A binding site made of helices poses a chemical problem: its backbone hydrogen bonds are largely satisfied already, so a binder must work mostly with side chains, covering greasy ones without stranding polar or charged ones. Here the target is the cellobiose-specific IIA component of a PTS system from Chloroflexota, possibly one domain of it, and the binder is a nanobody. All structures and binding outcomes below are computed, and none is measured.

Target sequence: MTDFNEWEQTLFQLILHAGSARSFAKEAAEYAENYQWEDAEKSLQQANDEQTQAHKINTSIITKAARGEDVPFSVLLVHSLDLLMLAWAEIDNTEQVIRMNKRIETLEKEVAKCQNQQSKK

Starting nanobody: QVQLQESGGGLVQAGGSLRLSCAASGNTRIINNAGWYRQAPGKEREFVAAIIDDGSTYYADSVKGRFTISRDNAKNTVYLQMNSLKPEDTAVYYCASGAKGYWGQGTQVTVSS

Numbering runs sequentially along each chain, not by an antibody scheme. Each trial changes the baseline, the best design so far. The first baseline is the starting nanobody, which has no reliable predicted pose, so its contacts are unknown.

## Trial 1: CDR1 and CDR3

Problem: What follows from Asn32→Asp in the binder's CDR1 loop, with Ala99→Asp and Lys100→Ala in CDR3?

Solution: The variant ranks worse. It is more negatively charged, but without a dependable pose no contact explains the result.

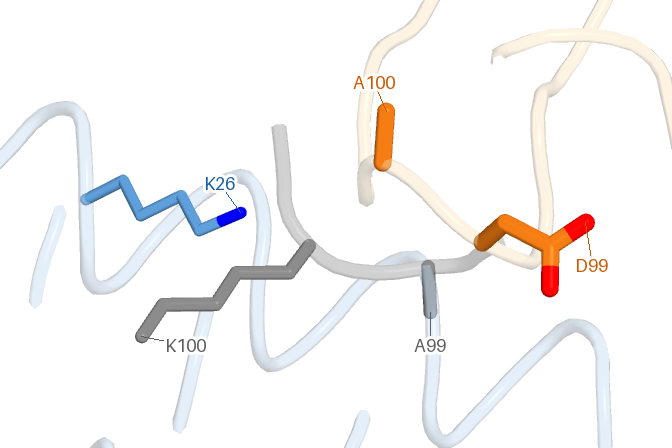
Ala99→Asp and Lys100→Ala are overlaid near target Lys26, with old side chains gray, new ones orange and target residues blue in all close-ups. Dashes in these pictures mark polar contacts in a single prediction; the text goes by what most predictions agree on, which may be fewer bonds.

## Trial 2: Positions 27 and 52

Problem: How does the binder fare with Asn27→Leu in CDR1 and Ile52→Phe in CDR2?

Solution: It is a poorer predicted binder. The changes add hydrophobic bulk, yet its placement stays uncertain.

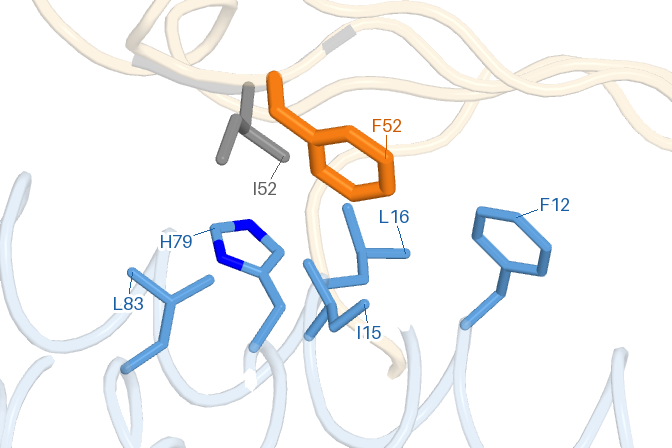
Ile52→Phe is shown with target Phe12, Ile15, Leu16, His79 and Leu83.

## Trial 3: Positions 35, 52 and 98

Problem: What comes of Gly35→Ile in CDR1, Ile52→Thr in CDR2 and Gly98→Leu in CDR3?

Solution: This combination ranks worse. Replacing glycines restricts the backbone, but there is no trustworthy pose in which to judge that.

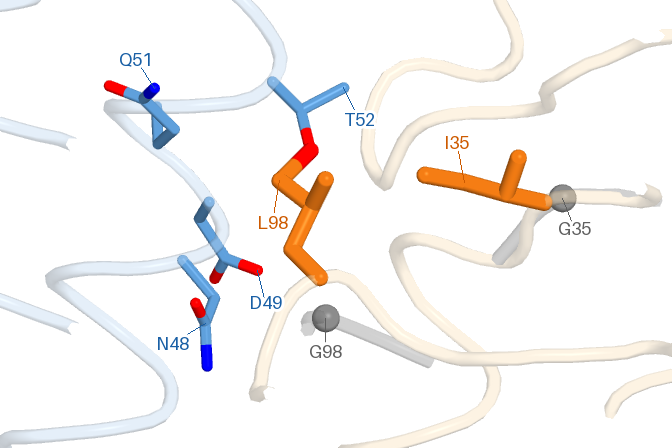
Gly98→Leu and Gly35→Ile are overlaid near target Asn48, Asp49, Gln51 and Thr52.

## Trial 4: Positions 33, 99 and 102

Problem: What is the effect of Asn33→Arg in CDR1, with Ala99→Ser and Tyr102→Trp in CDR3?

Solution: These larger side chains give a poorer predicted binder, again with no settled interface to interpret.

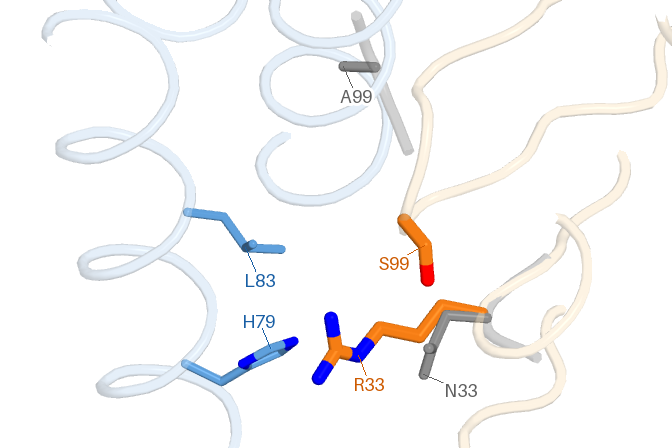
Asn33→Arg and Ala99→Ser are overlaid near target His79 and Leu83.

## Trial 5: Position 98

Problem: What does Gly98→Arg, a long cationic side chain in CDR3, do alone?

Solution: The design ranks worse, and its position on the target remains unresolved.

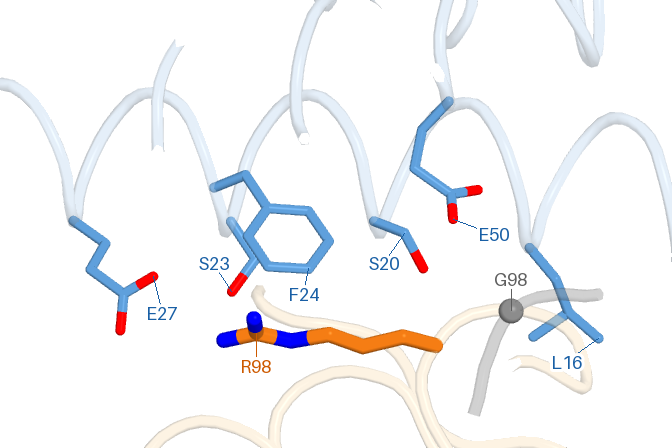
Gly98→Arg is shown with target Leu16, Ser20, Ser23, Phe24, Glu27 and Glu50.

## Trial 6: Positions 58 and 100

Problem: How do Tyr58→Arg in CDR2 and Lys100→His in CDR3 compare with the baseline?

Solution: They make a poorer predicted binder, still without a credible pose. The starting nanobody remains the baseline.

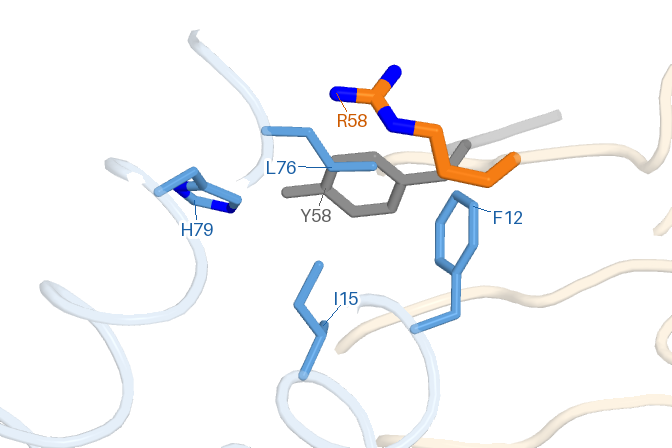
Tyr58→Arg is shown with target Phe12, Ile15, Leu76 and His79.

## Trial 7: Positions 32, 58 and 98

Problem: What happens when Asn32→Asp, Tyr58→Leu and Gly98→Arg change all three loops together?

Solution: The design ranks better and becomes the baseline, now with a defined pose. Binder Leu58 rests on target Phe12, Ile15 and Leu16, a hydrophobic patch suited to an aliphatic side chain. Binder Asp32 and Arg98 hydrogen-bond to target Ser23, and Arg98 also lies against Phe24 and forms a salt bridge with Glu27. Since Gly98→Arg alone ranked worse, its value seems to depend on its companions, though no single change can be credited.

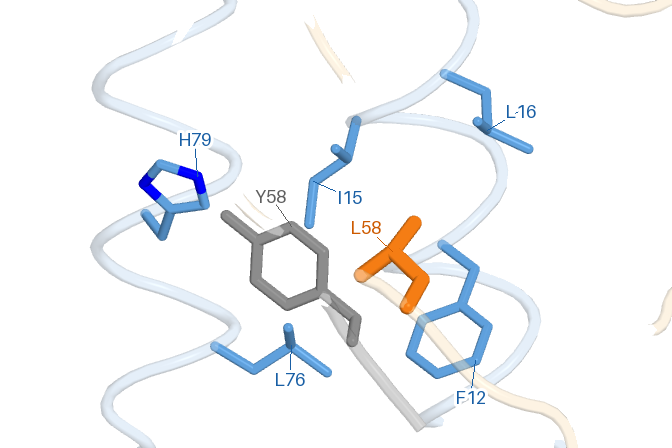
Tyr58→Leu is shown with target Phe12, Ile15, Leu16, Leu76 and His79.

## Trial 8: Positions 53 and 99

Problem: Binder Asp53 forms salt bridges with target Arg22 and Lys26, while binder Ala99 touches Leu16 and His17 and hydrogen-bonds through its backbone to Ser20. What do Asp53→Glu and Ala99→His do?

Solution: The result is a better predicted binder, and both changes are kept. Glu53 retains the salt bridges and also lies along Lys26. His99 hydrogen-bonds to target Ser23 and Glu27 and touches Phe24. Longer reach may help at either position, but neighboring contacts rearrange too.

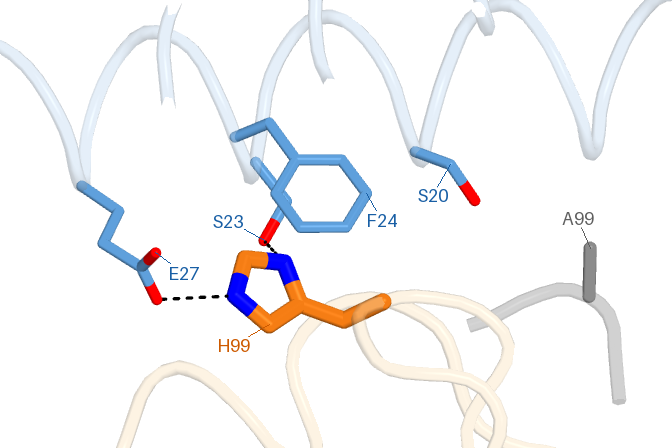
Ala99→His is overlaid near target Ser20, Ser23, Phe24 and Glu27.

## Trial 9: Positions 33, 58 and 59

Problem: Binder Asn33 hydrogen-bonds to target Ser20 and the Leu16 backbone, Leu58 covers the hydrophobic patch, and Tyr59 grazes Phe12. What follows from Asn33→Glu, Leu58→Asp and Tyr59→Gln?

Solution: The variant ranks far worse and loses its reliable pose. Burying aspartate against hydrophobic residues is a likely cost, and glutamate cannot donate hydrogen bonds as asparagine does. Their shares cannot be separated.

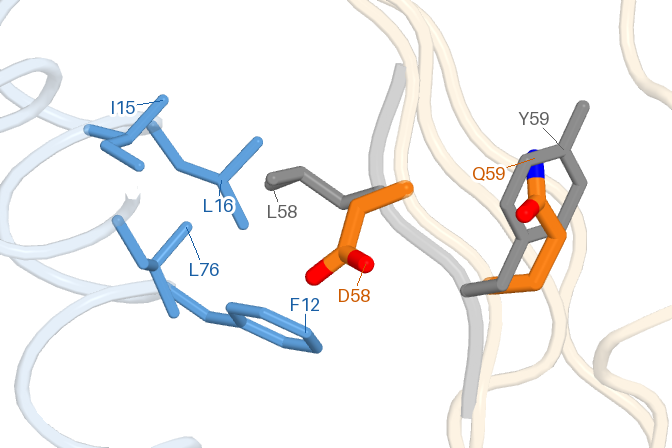
Leu58→Asp and Tyr59→Gln are overlaid near target Phe12, Ile15, Leu16 and Leu76.

## Trial 10: Position 101

Problem: Binder Gly101 in CDR3 makes no lasting contact with the target. What does Gly101→Asn do?

Solution: It yields a better predicted binder, which becomes the baseline. Asn101 sits against target Phe24 and hydrogen-bonds to Glu50. A neutral amide probably suits this spot because it can touch the ring while donating to the carboxylate, although other contacts shift as well.

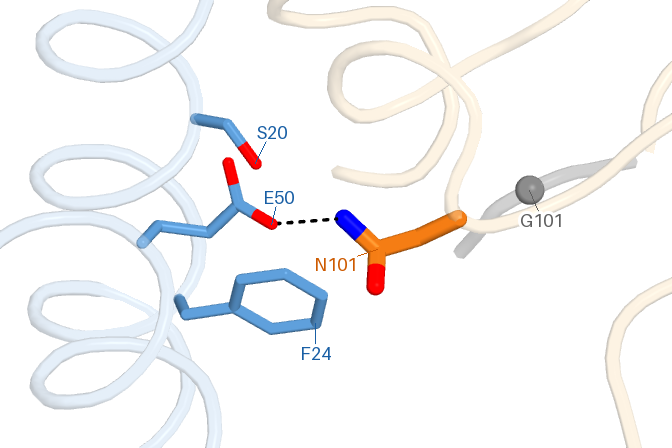
Gly101→Asn is shown with target Ser20, Phe24 and Glu50.

## Trial 11: Positions 58 and 101

Problem: Binder Leu58 touches target Phe12, Ile15 and Leu16, and Asn101 meets Phe24 and Glu50. How do Leu58→Val and Asn101→Asp fare?

Solution: The pair ranks far worse. The shorter Val58 no longer reaches Leu16. Asp101 still touches Phe24 but loses the hydrogen bond to Glu50, which its charge would tend to repel. Either loss could matter.

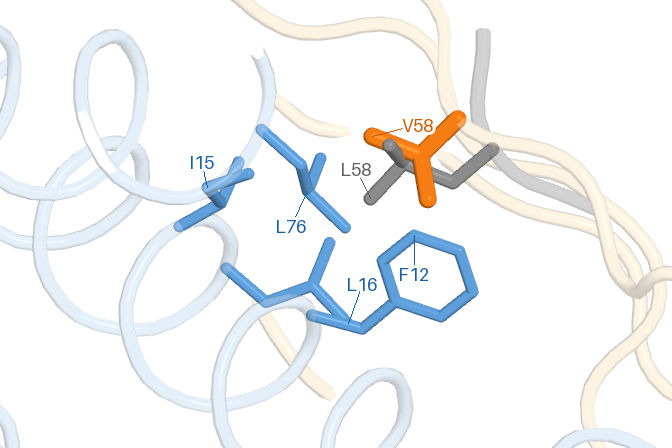
Leu58→Val is shown with target Phe12, Ile15, Leu16 and Leu76.

## Trial 12: Position 98

Problem: Binder Arg98 hydrogen-bonds to target Ser20 and Ser23, lies against Phe24 and pairs with Glu27. What is the effect of Arg98→Tyr?

Solution: This is a poorer predicted binder. The pose shifts, Tyr98 rests on target Leu16 instead, and binder Leu58 loses that residue. The salt bridge may have helped hold the loop in register.

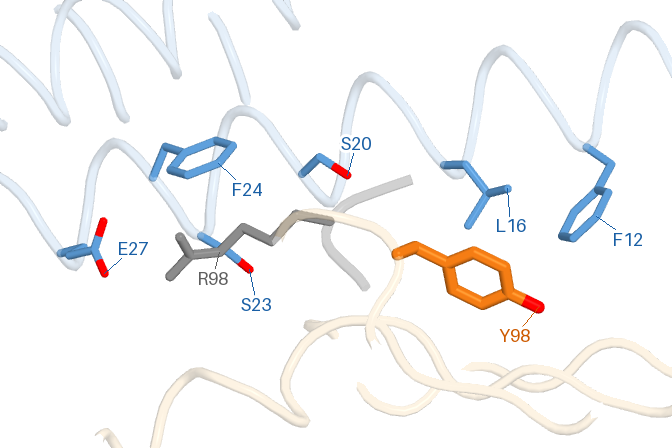
Arg98→Tyr is shown with target Phe12, Leu16, Ser20, Ser23, Phe24 and Glu27.

## Trial 13: Positions 30 and 56

Problem: Binder Ile30 in CDR1 has no persistent target contact, and Ser56 in CDR2 only brushes target His79. What comes of Ile30→Ser and Ser56→Thr?

Solution: The design ranks better, and both changes carry forward. Thr56 packs against His79 and hydrogen-bonds to it, plausibly because it adds a methyl group while keeping a hydroxyl. Binder Asp54 also gains a hydrogen bond to His79, and Tyr102 one to target Gln46. Ser30 makes no regular contact, but an indirect contribution is possible.

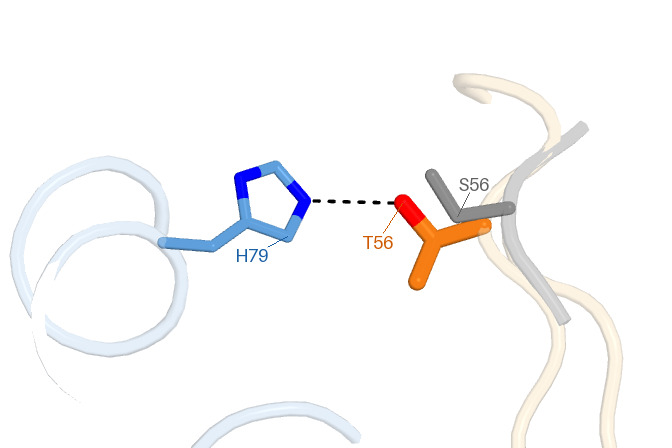
Ser56→Thr is shown with target His79.

## Trial 14: Positions 50 and 52

Problem: In CDR2, binder Ala50 skims target Leu16, and Ile52 sits on Ile15 and Leu83. What do Ala50→Asn and Ile52→Met do?

Solution: Together they rank worse. Both new residues touch Leu16, but Met52 leaves Leu83, and binder Asp54 and Thr56 lose their hydrogen bonds to His79. The new shapes may displace the loop, and an amide is a doubtful partner for leucine.

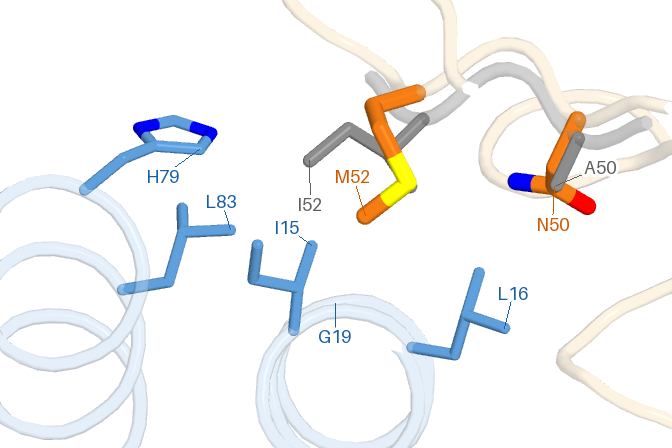
Ile52→Met and Ala50→Asn are shown with target Ile15, Leu16, Gly19, His79 and Leu83.

## Trial 15: Positions 27 and 98

Problem: Target Glu27 accepts a hydrogen bond from binder Asn27 and forms a salt bridge with binder Arg98. What follows from Asn27→Asp and Arg98→Glu?

Solution: The variant is a far poorer predicted binder and adopts a different pose. Asp27 has no stable contact, and Glu98 lies by target Gly19 and Ser20. Both partners of Glu27 now share its charge, so repulsion is a reasonable explanation.

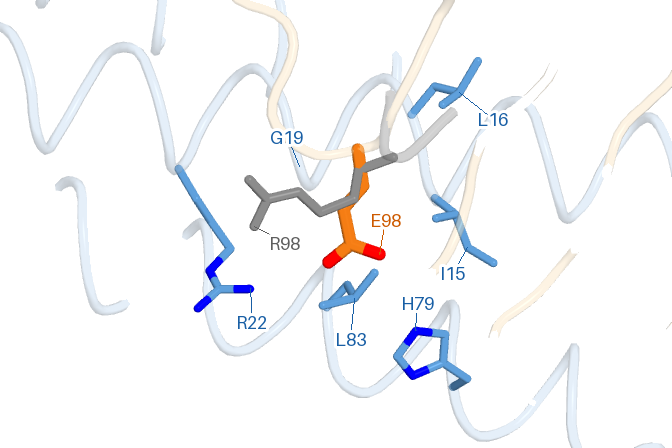
Arg98→Glu is overlaid near target Ile15, Leu16, Gly19, Arg22, His79 and Leu83.

## Trial 16: Positions 29 and 50

Problem: Binder Arg29 in CDR1 lies along target Lys26, Glu27 and Glu30, forming a salt bridge with Glu30 but sitting near the like charge of Lys26. Binder Ala50 is just within reach of Leu16. How do Arg29→His and Ala50→Phe fare?

Solution: They rank worse. His29 offers Glu30 a hydrogen bond in place of the salt bridge, Phe50 packs against Leu16, and binder Asp32 loses target Ser23. The added packing apparently does not offset these losses, or itself crowds the interface.

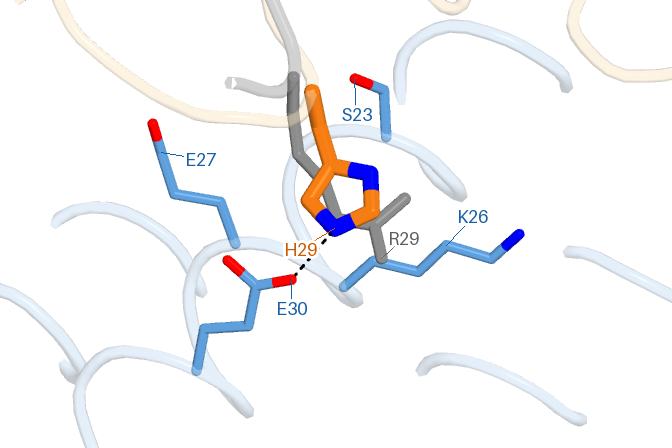
Arg29→His is shown with target Ser23, Lys26, Glu27 and Glu30.

## Trial 17: Position 98

Problem: Binder Arg98 lies across target Ser23 and Phe24, with a backbone hydrogen bond to Ser20 and a salt bridge to Glu27. What does Arg98→His do?

Solution: It gives a poorer predicted binder. His98 preserves the packing and backbone bond but only hydrogen-bonds to Glu27. Binder Asn27 and Asp32 also lose hydrogen bonds. Taken with the tyrosine and glutamate variants, this suggests that the pose favors arginine's reach and positive charge.

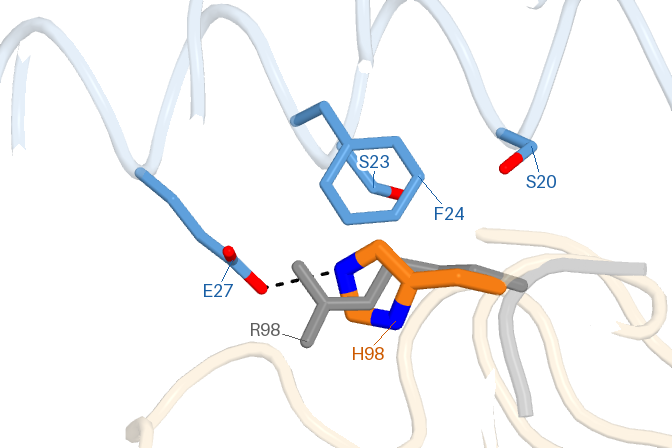
Arg98→His is shown with target Ser20, Ser23, Phe24 and Glu27.

## Trial 18: Positions 29 and 102

Problem: Binder Arg29 pairs with target Glu30, while Tyr102 rests on Phe24 and hydrogen-bonds to Gln46. What is the effect of Arg29→Gly and Tyr102→Lys?

Solution: The design ranks far worse, and no dependable pose remains. Removing a salt bridge and an aromatic contact together probably loosens two loops, though neither change is tested alone.

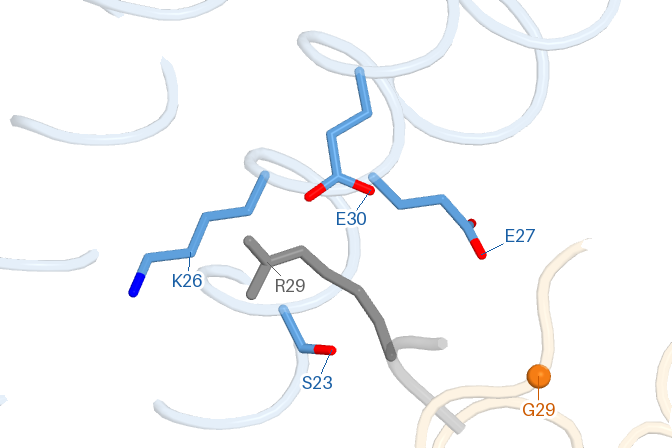
Arg29→Gly is overlaid near target Ser23, Lys26, Glu27 and Glu30.

## What the target wants

The best design comes from trial 13 and carries Ile30→Ser, Asn32→Asp, Asp53→Glu, Ser56→Thr, Tyr58→Leu, Gly98→Arg, Ala99→His and Gly101→Asn. It ranks far better than the start, and its modelled interface is moderately confident.

Final nanobody: QVQLQESGGGLVQAGGSLRLSCAASGNTRSIDNAGWYRQAPGKEREFVAAIIEDGTTLYADSVKGRFTISRDNAKNTVYLQMNSLKPEDTAVYYCASRHKNYWGQGTQVTVSS

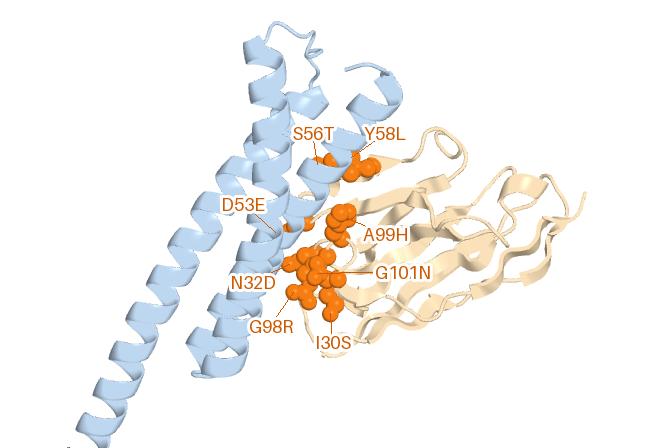
The final complex shows the target in pale blue and the binder in pale orange, with side chains that differ from the start as orange spheres.

The predictions favor hydrophobic cover for target Phe12, Ile15, Leu16 and Leu83, supplied by binder Leu58, Ile52 and framework Phe47. Beside this patch, binder Thr56 and Asp54 offer hydrogen bonds to target His79. Binder Asp32 and Asn33 do the same for Ser23 and the Gly19 backbone. His99 ends up against target Leu16 and His17, hydrogen-bonding to Gln13 and Ser20.

They also favor matched charges: binder Arg98 with target Glu27, Arg29 with Glu30, and Glu53 with Lys26. Around target Phe24, the preferred side chains both pack and donate hydrogen bonds, as binder Asn101 does to Glu50 and Tyr102 to Gln46. Single changes support Arg98 and Asn101 most directly, while the other preferences rest on grouped changes or modelled contacts.

The predictions disfavor acidic side chains facing target Glu27 or Glu50, a shorter or charged residue at binder position 58, extra bulk at position 50, and loss of either arginine at 29 or 98.